# Designing a minibinder for TruD

The target is tRNA pseudouridine(13) synthase TruD from Gammaproteobacteria.

Target sequence: KAKPEHFKVVEELGYDFSGSGEQVMIRIRKTGENTSFVANELAKACGVKSKDVSWAGLKDRHAVTEHWLSVHMPQGKFPNLSLFLAQYPSIEVLAMQRHNKKLRPGDLRGNRFEVVLSEVTDVDDVLRRLAVVAQQGVPNY

Starting binder: DPNTFTVTLDISYDKETKELRLPAKADNPKVDVEFEIAGGLIFVLINGVPQLEVDLEEVKKHPGEVFTEAIRRRLNQ

Predicted starting complex, target first:
């Protein structure tokens, strides 16, 4: 089976943060973790409700993903995430910044994918599979 | 593993400027990876052989999701 490390997704929002505001933007890297689960656990660690944590897009659980979460923390301090990170060794915090708007679903420019592939002979298998699919016929059962 | 390599696919679409960017590379000098747009589709080619395809207009609408699904399907084959 493919390991999560063989599929890496790096989110690109396409804009810079304002540096101030009520949102704490937290860049995480996670391995094999569900986005909404991480968001809920992060909310607990930050002392906020789950609805106060947002993201721009769900990321594949069976992957290594780097992306932003926004946490509504109007009081201007950054959270201390030491206990959270100790509890979840599959998660790293890469950066924290302030911003004046929360993330909304779909508000990203794109992703950079890094995919580990093996076997040069996969070329022949791809050609065979494409020939089947190109009949569109993907057979209906 | 001497037969493994890493492909980097960088997919972005700027809805304000309408710029679609599709850089691709591999970490093996014998492996050529590129995107090709034809017939309303975006193909990922490795050494000239299509590996996967997505609908161009769907990428413009959902730049964060469409390729994720296509790549996941390719990896599960």
């Amino acid at each position: 089976k493919a390991k999560p490390e063989h599929f890496k997704v790096v989110e690109e929002l396409g804009y810079d943060f304002s540096g101030s505001g009520e949102q704490v933007m937290i860049r995480i890297r996670k391995t094999g973790e569900n986005t909404s689960f991480v968001a809920n656990e992060l909310a607990k660690a930050c002392g906020v409700k789950s609805k106060d944590v947002s993201w721009a897009g769900l990321k594949d659980r069976h992957a290594v993903t780097e992306h932003w979460l926004s946490v509504h923390m109007p009081q201007g301090k950054f959270p201390n995430l030491s206990l959270f990170l100790a509890q979840y060794p599959s998660i790293e915090v890469l950066a924290m910044q302030r911003h004046n708007k929360k993330l909304r679903p779909g508000d990203l420019r794109g992703n950079r994918f890094e995919v580990v592939l093996s076997e040069v002979t996969d070329v022949d298998d791809v050609l065979r599979r494409l020939a089947v699919v190109a009949q569109q016929g993907v057979p209906n059962y | 593993d001497p037969n493994t390599f890493t492909v980097t696919l960088d997919i972005s679409y700027d809805k304000e400027t309408k710029e679609l960017r599709l850089p691709a590379k591999a970490d093996n000098p014998k492996v050529d990876v590129e995107f090709e747009i034809a017939g309303g589709l975006i193909f990922v080619l490795i050494n000239g052989v299509p590996q996967l395809e997505v609908d161009l207009e769907e990428v413009k609408k959902h730049p964060g999701e469409v390729f994720t699904e296509a790549i996941r399907r390719r990896l599960n084959q």

All structures and effects on binding here are computed, and none has been tested experimentally.

1. True or false: I11V+Q51V+T68S would favor binding. True, by prediction, and this becomes the parent sequence, the base for further substitutions. Binder Val51 packs against target Leu130, where glutamine had no steady contact, while the smaller Val11 and Ser68 still meet target Phe113. A nonpolar side chain beside leucine plausibly helps, though its contribution is not isolated.

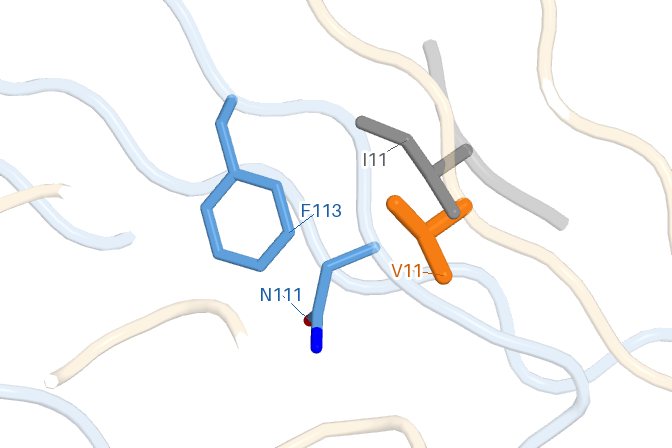
I11V beside target Asn111 and Phe113, with the old side chain gray, the new one orange and target residues blue. Throughout, dashed lines are the polar contacts of just the one model drawn; some don't hold up in repeat predictions, and the text doesn't count them.

2. Does F5P+L9V+V49L+E69D make this a weaker binder? Yes, far weaker in the model, so the parent sequence stays. No reliable bound arrangement emerges. Binder Phe5 had rested against target Leu117 and Val120 and paired backbones with Leu117. Proline lacks both the aromatic ring and the backbone NH, making it a likely culprit.

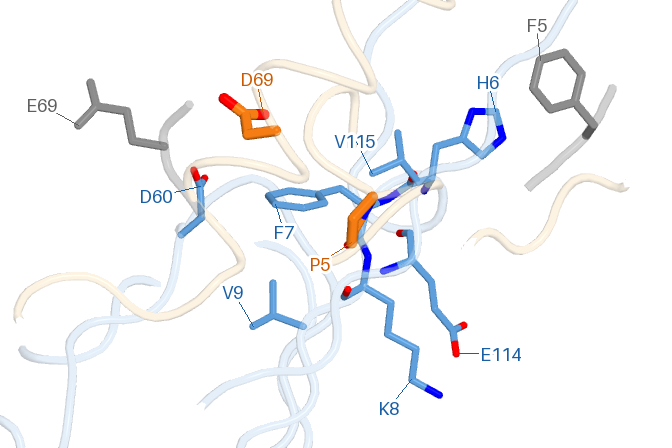
F5P and E69D overlaid on the parent pose, with target Phe7, Asp60 and Val115.

3. Could T4S+K25R+K30D+P63Q cost the binder some grip? No, the predicted grip tightens, and all four carry forward. Binder Pro63 only grazed the target, whereas Gln63 lies against target Leu108 and makes a backbone hydrogen bond to Asn111, replacing one from binder Gly64. The other substitutions change little at the interface, so a better-seated loop may explain the gain.

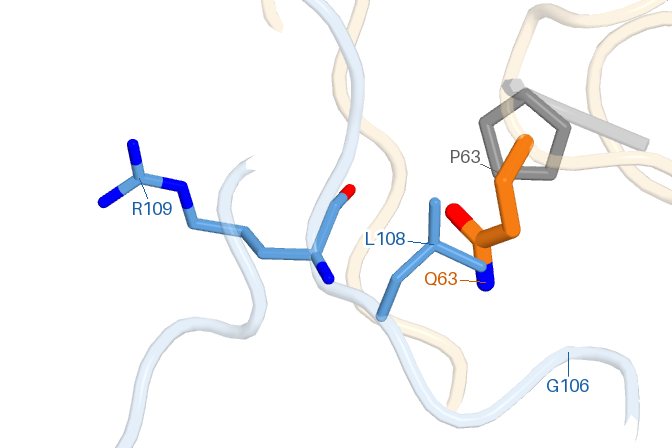
P63Q with target Gly106, Leu108 and Arg109.

4. True or false: D10M+L41A+S68A+R74K would improve on the parent sequence. False; predicted binding is far worse. Binder Lys74 still touches target Leu130 but loses arginine's hydrogen bonds to the Leu130 and Ala131 backbone, perhaps because one amine cannot span both. The binder's Ala41 and Ala68 also give up packing against target Pro139 and Phe113, respectively.

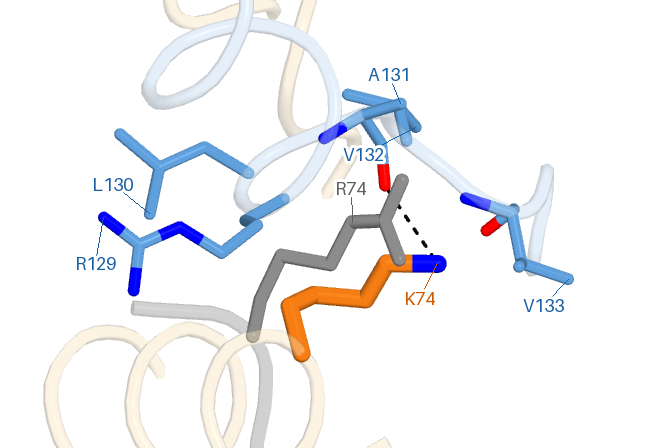
R74K beside target residues Arg129 through Val133.

5. Does F67W+S68Y+R72V weaken binding? Yes, greatly, according to the model, which cannot place the binder with confidence. Binder Phe67 and Ser68 already sat against target Phe113, so larger rings may crowd it. Valine also cannot reproduce the salt bridge from binder Arg72 to target Asp60.

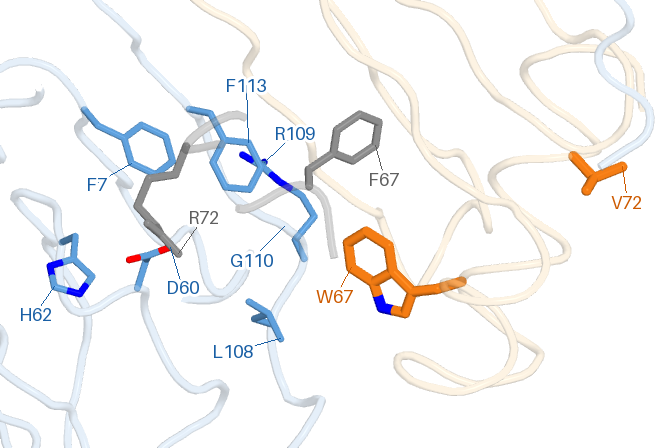
F67W and R72V overlaid on the parent pose, with target Phe7, Asp60 and Phe113.

6. Could D10L+V11A+N76S loosen the binder's hold? Yes, the expected hold loosens sharply, leaving no dependable complex. Binder Asp10 had contacted target Arg112, Val11 had met target Phe113, and Asn76 had met target Ala2 and Phe7. Removing a complementary charge while shortening two packing side chains may undermine all three sites.

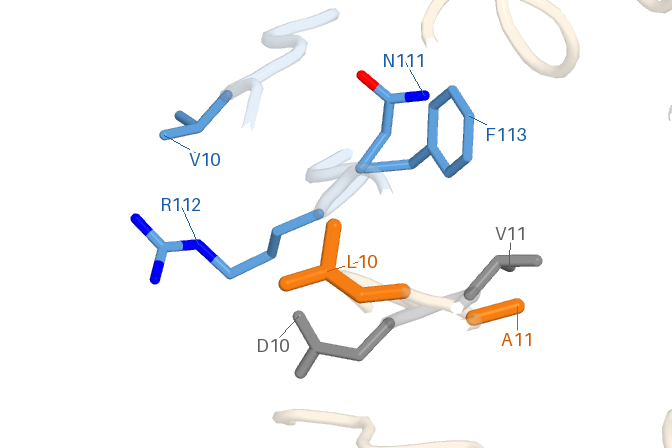
V11A and D10L overlaid on the parent pose, with target Asn111, Arg112 and Phe113.

7. True or false: E65A+E69Y+R72M would favor binding. False; it is predicted to disfavor binding strongly, and the binder's placement becomes uncertain. On the binder's helix, Glu65 had hydrogen-bonded to the backbone of target Leu58, and Arg72 had paired with target Asp60. Neither alanine nor methionine can supply those polar interactions.

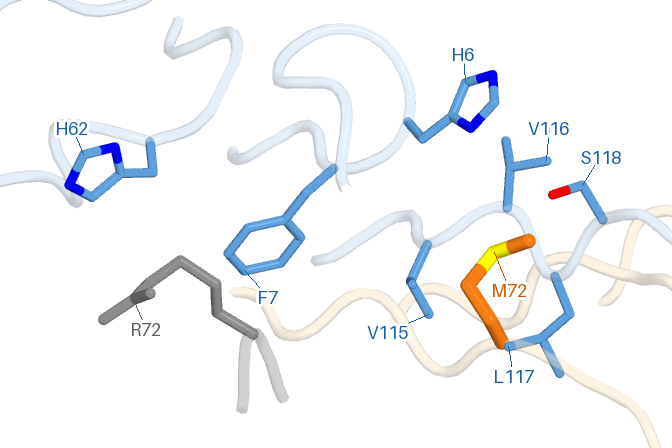
R72M overlaid on the parent pose, with target Phe7 and His62.

8. Does V11S+I46V+E65T give a weaker binder? Yes, a much weaker one by prediction, with no convincing docked structure. Binder Ser11 puts a hydroxyl where valine met target Phe113, probably a poor match for the ring. The other substitutions shorten binder side chains that reached target Leu127 and Leu58.

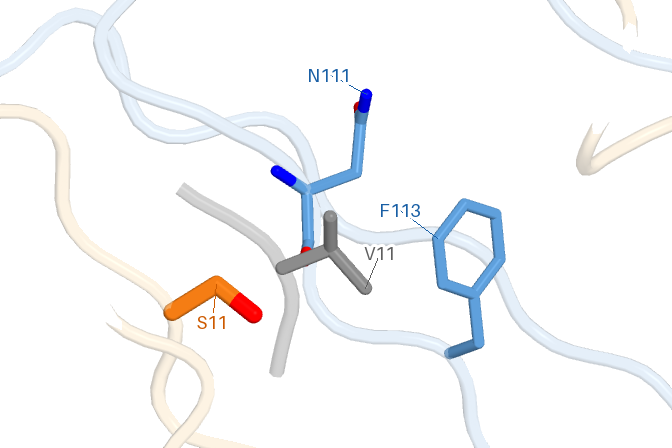
V11S overlaid on the parent pose, with target Asn111 and Phe113.

9. Could F5Y+V31L+N76Y+Q77D cost some grip? Yes, the modelled grip loosens greatly, and no trustworthy structure remains to explain why. Binder Tyr5 adds a hydroxyl where phenylalanine met the target's nonpolar Leu117 and Val120. Binder Tyr76 may be too bulky where asparagine fitted against target Ala2 and Phe7.

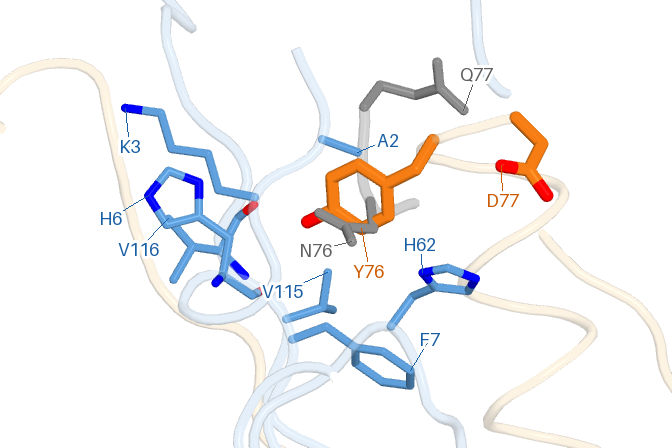
N76Y and Q77D overlaid on the parent pose, with target Ala2, Lys3 and Phe7.

10. True or false: E34V+E36R+V51Q+D55P would help binding. False; computed binding falls steeply, with no settled binding mode. Reverting binder position 51 removes the valine that met target Leu130. The other positions had no lasting target contact, although proline at 55 could distort one of the binder's own strands.

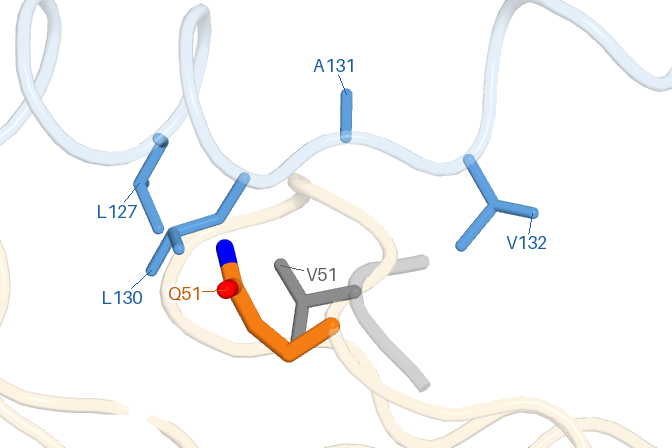
V51Q overlaid on the parent pose, with target Leu127, Leu130 and Ala131.

11. Does S4T+Y13E+P23G+P50V weaken the binder? Yes, it is predicted to be weaker, so the parent sequence from step 3 remains. Binder positions 13 and 50 keep their backbone bonds to target Arg109 and Val132, and Val50 adds packing. However, binder Gln63 loses contacts with target Leu108 and Asn111, and binder Glu65 its bond to target Leu58, suggesting an indirect cost.

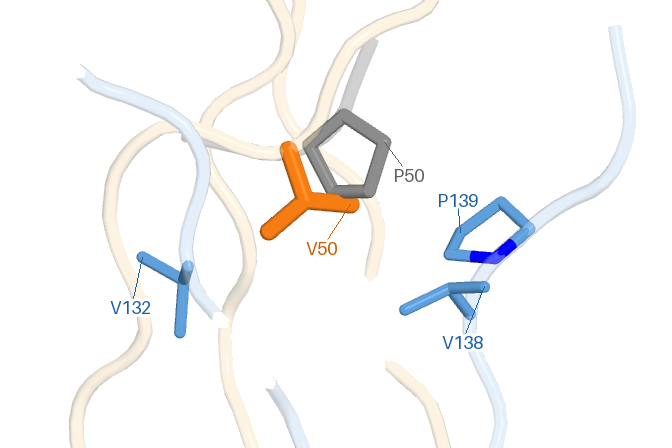
P50V with target Val132, Val138 and Pro139.

12. Could K18D+E34V+I42V loosen the grip? No, the predicted grip tightens, giving a new parent sequence. None of these positions steadily touches the target before or after, so direct contacts do not explain it. Elsewhere, binder Glu65 trades its bond to target Leu58 for a salt bridge with Lys59, though it also nears the target's like-charged Glu11. Binder Gln63 now hydrogen-bonds to target Leu108 instead of Asn111.

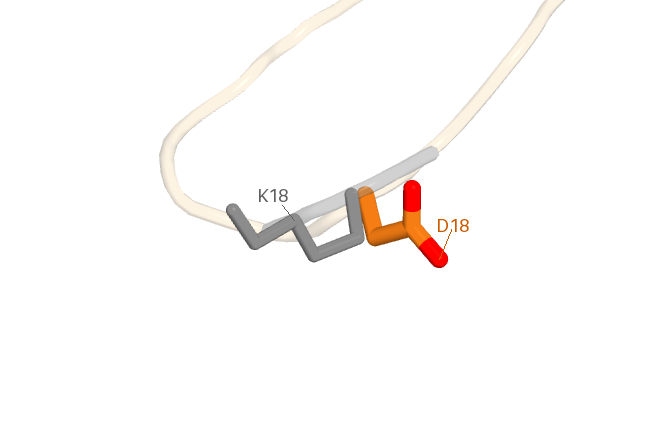
K18D on the binder, with no target residue near enough to draw.

13. True or false: T6D+V7T+E69D would favor binding. False; expected binding is much poorer, and the complex is no longer well defined. Binder Val7 had paired backbones with target Val115, while binder Thr6 and Glu69 only brushed the target. A more polar pairing strand may suit this spot badly, but E69D, also present in step 2, cannot be excluded.

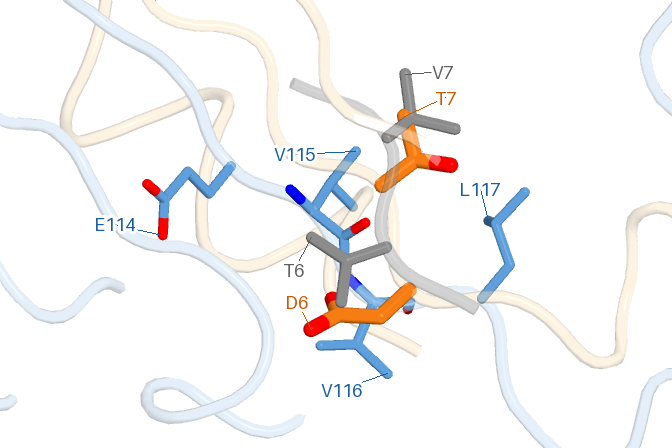
V7T and T6D overlaid on the parent pose, with target Glu114 through Leu117.

14. Does N3F+T6E+Y13D+I71F make binding weaker? Yes, far weaker in the prediction, which finds no secure placement. Binder Ile71 had nestled among target Phe7, Phe113 and Val115, where a ring may not fit. Binder Asn3 and Tyr13 held the two ends of the backbone pairing, so changing them could also contribute.

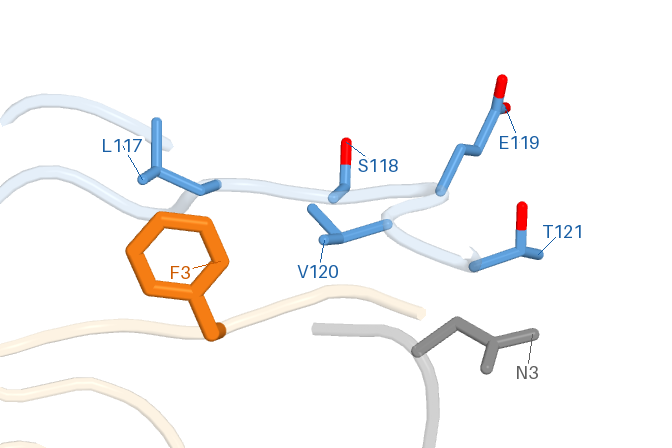
N3F overlaid on the parent pose, with target Leu117 through Thr121.

15. Could T8D+S12D+V51W cost the binder some hold? Yes, the computed hold loosens. Binder Asp12 gains a salt bridge with target Arg109, but Asp8 replaces threonine's packing against target Arg112 and Glu114 with a like charge beside Glu114. Binder Trp51 meets target Leu117 instead of Leu130, and binder Asn3 and Ser4 lose contacts. Repulsion and bulk may outweigh the new bridge.

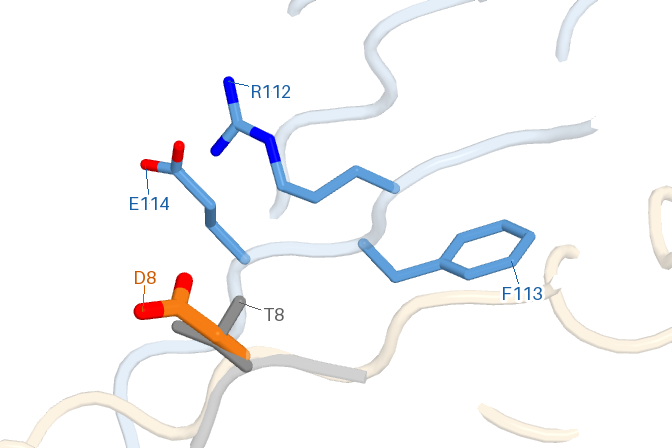
T8D with target Arg112, Phe113 and Glu114.

16. True or false: R25N+I46V+R74Q would improve on the parent sequence. False; predicted binding is worse. Binder Val46 still reaches target Leu127, but Gln74 loses arginine's bonds to the backbone of target Leu130 and Ala131, and binder Pro50 loses its bond to target Val132. As in step 4, arginine's reach and multiple hydrogen-bond donors appear useful.

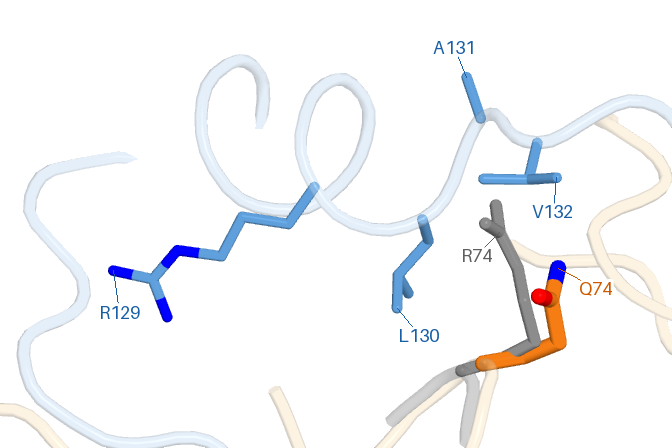
R74Q beside target residues Arg129 through Val132.

The best design comes from step 12 and is predicted to bind far better than the start. It carries T4S+I11V+K18D+K25R+K30D+E34V+I42V+Q51V+P63Q+T68S.

Final binder: DPNSFTVTLDVSYDKETDELRLPARADNPDVDVVFEIAGGLVFVLINGVPVLEVDLEEVKKHQGEVFSEAIRRRLNQ

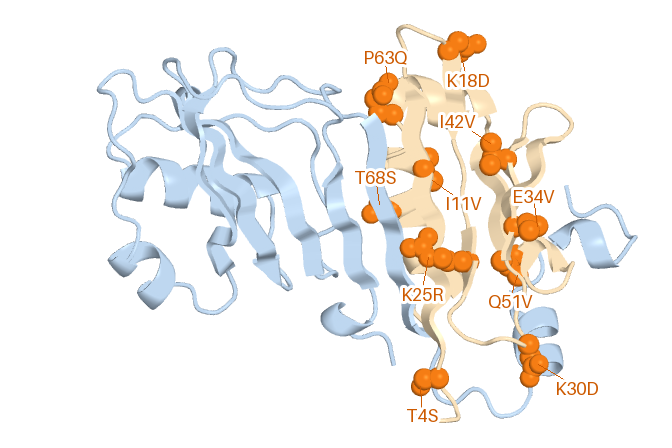
The final complex, with the target pale blue, the binder pale orange and side chains that differ from the start as orange spheres.

What, then, does this target want? The predictions favor a binder whose residues 3 to 13 pair backbones along target Arg109 to Val120, with nonpolar side chains at 5, 7 and 11 and an uncharged one at 8. On the binder's helix, they favor Phe67, a small Ser68 and Ile71 against target Phe113, plus arginines at 72 for target Asp60 and at 74 for the target backbone at Leu130 and Ala131. A compact nonpolar binder residue at 51 suits target Leu130, while binder Gln63 and Glu65 suit target Leu108 and Lys59.

The predictions discourage new prolines within binder strands, larger rings near target Phe113, an acid facing target Glu114, and replacing either arginine. Because every step combines substitutions, each of these preferences remains an inference.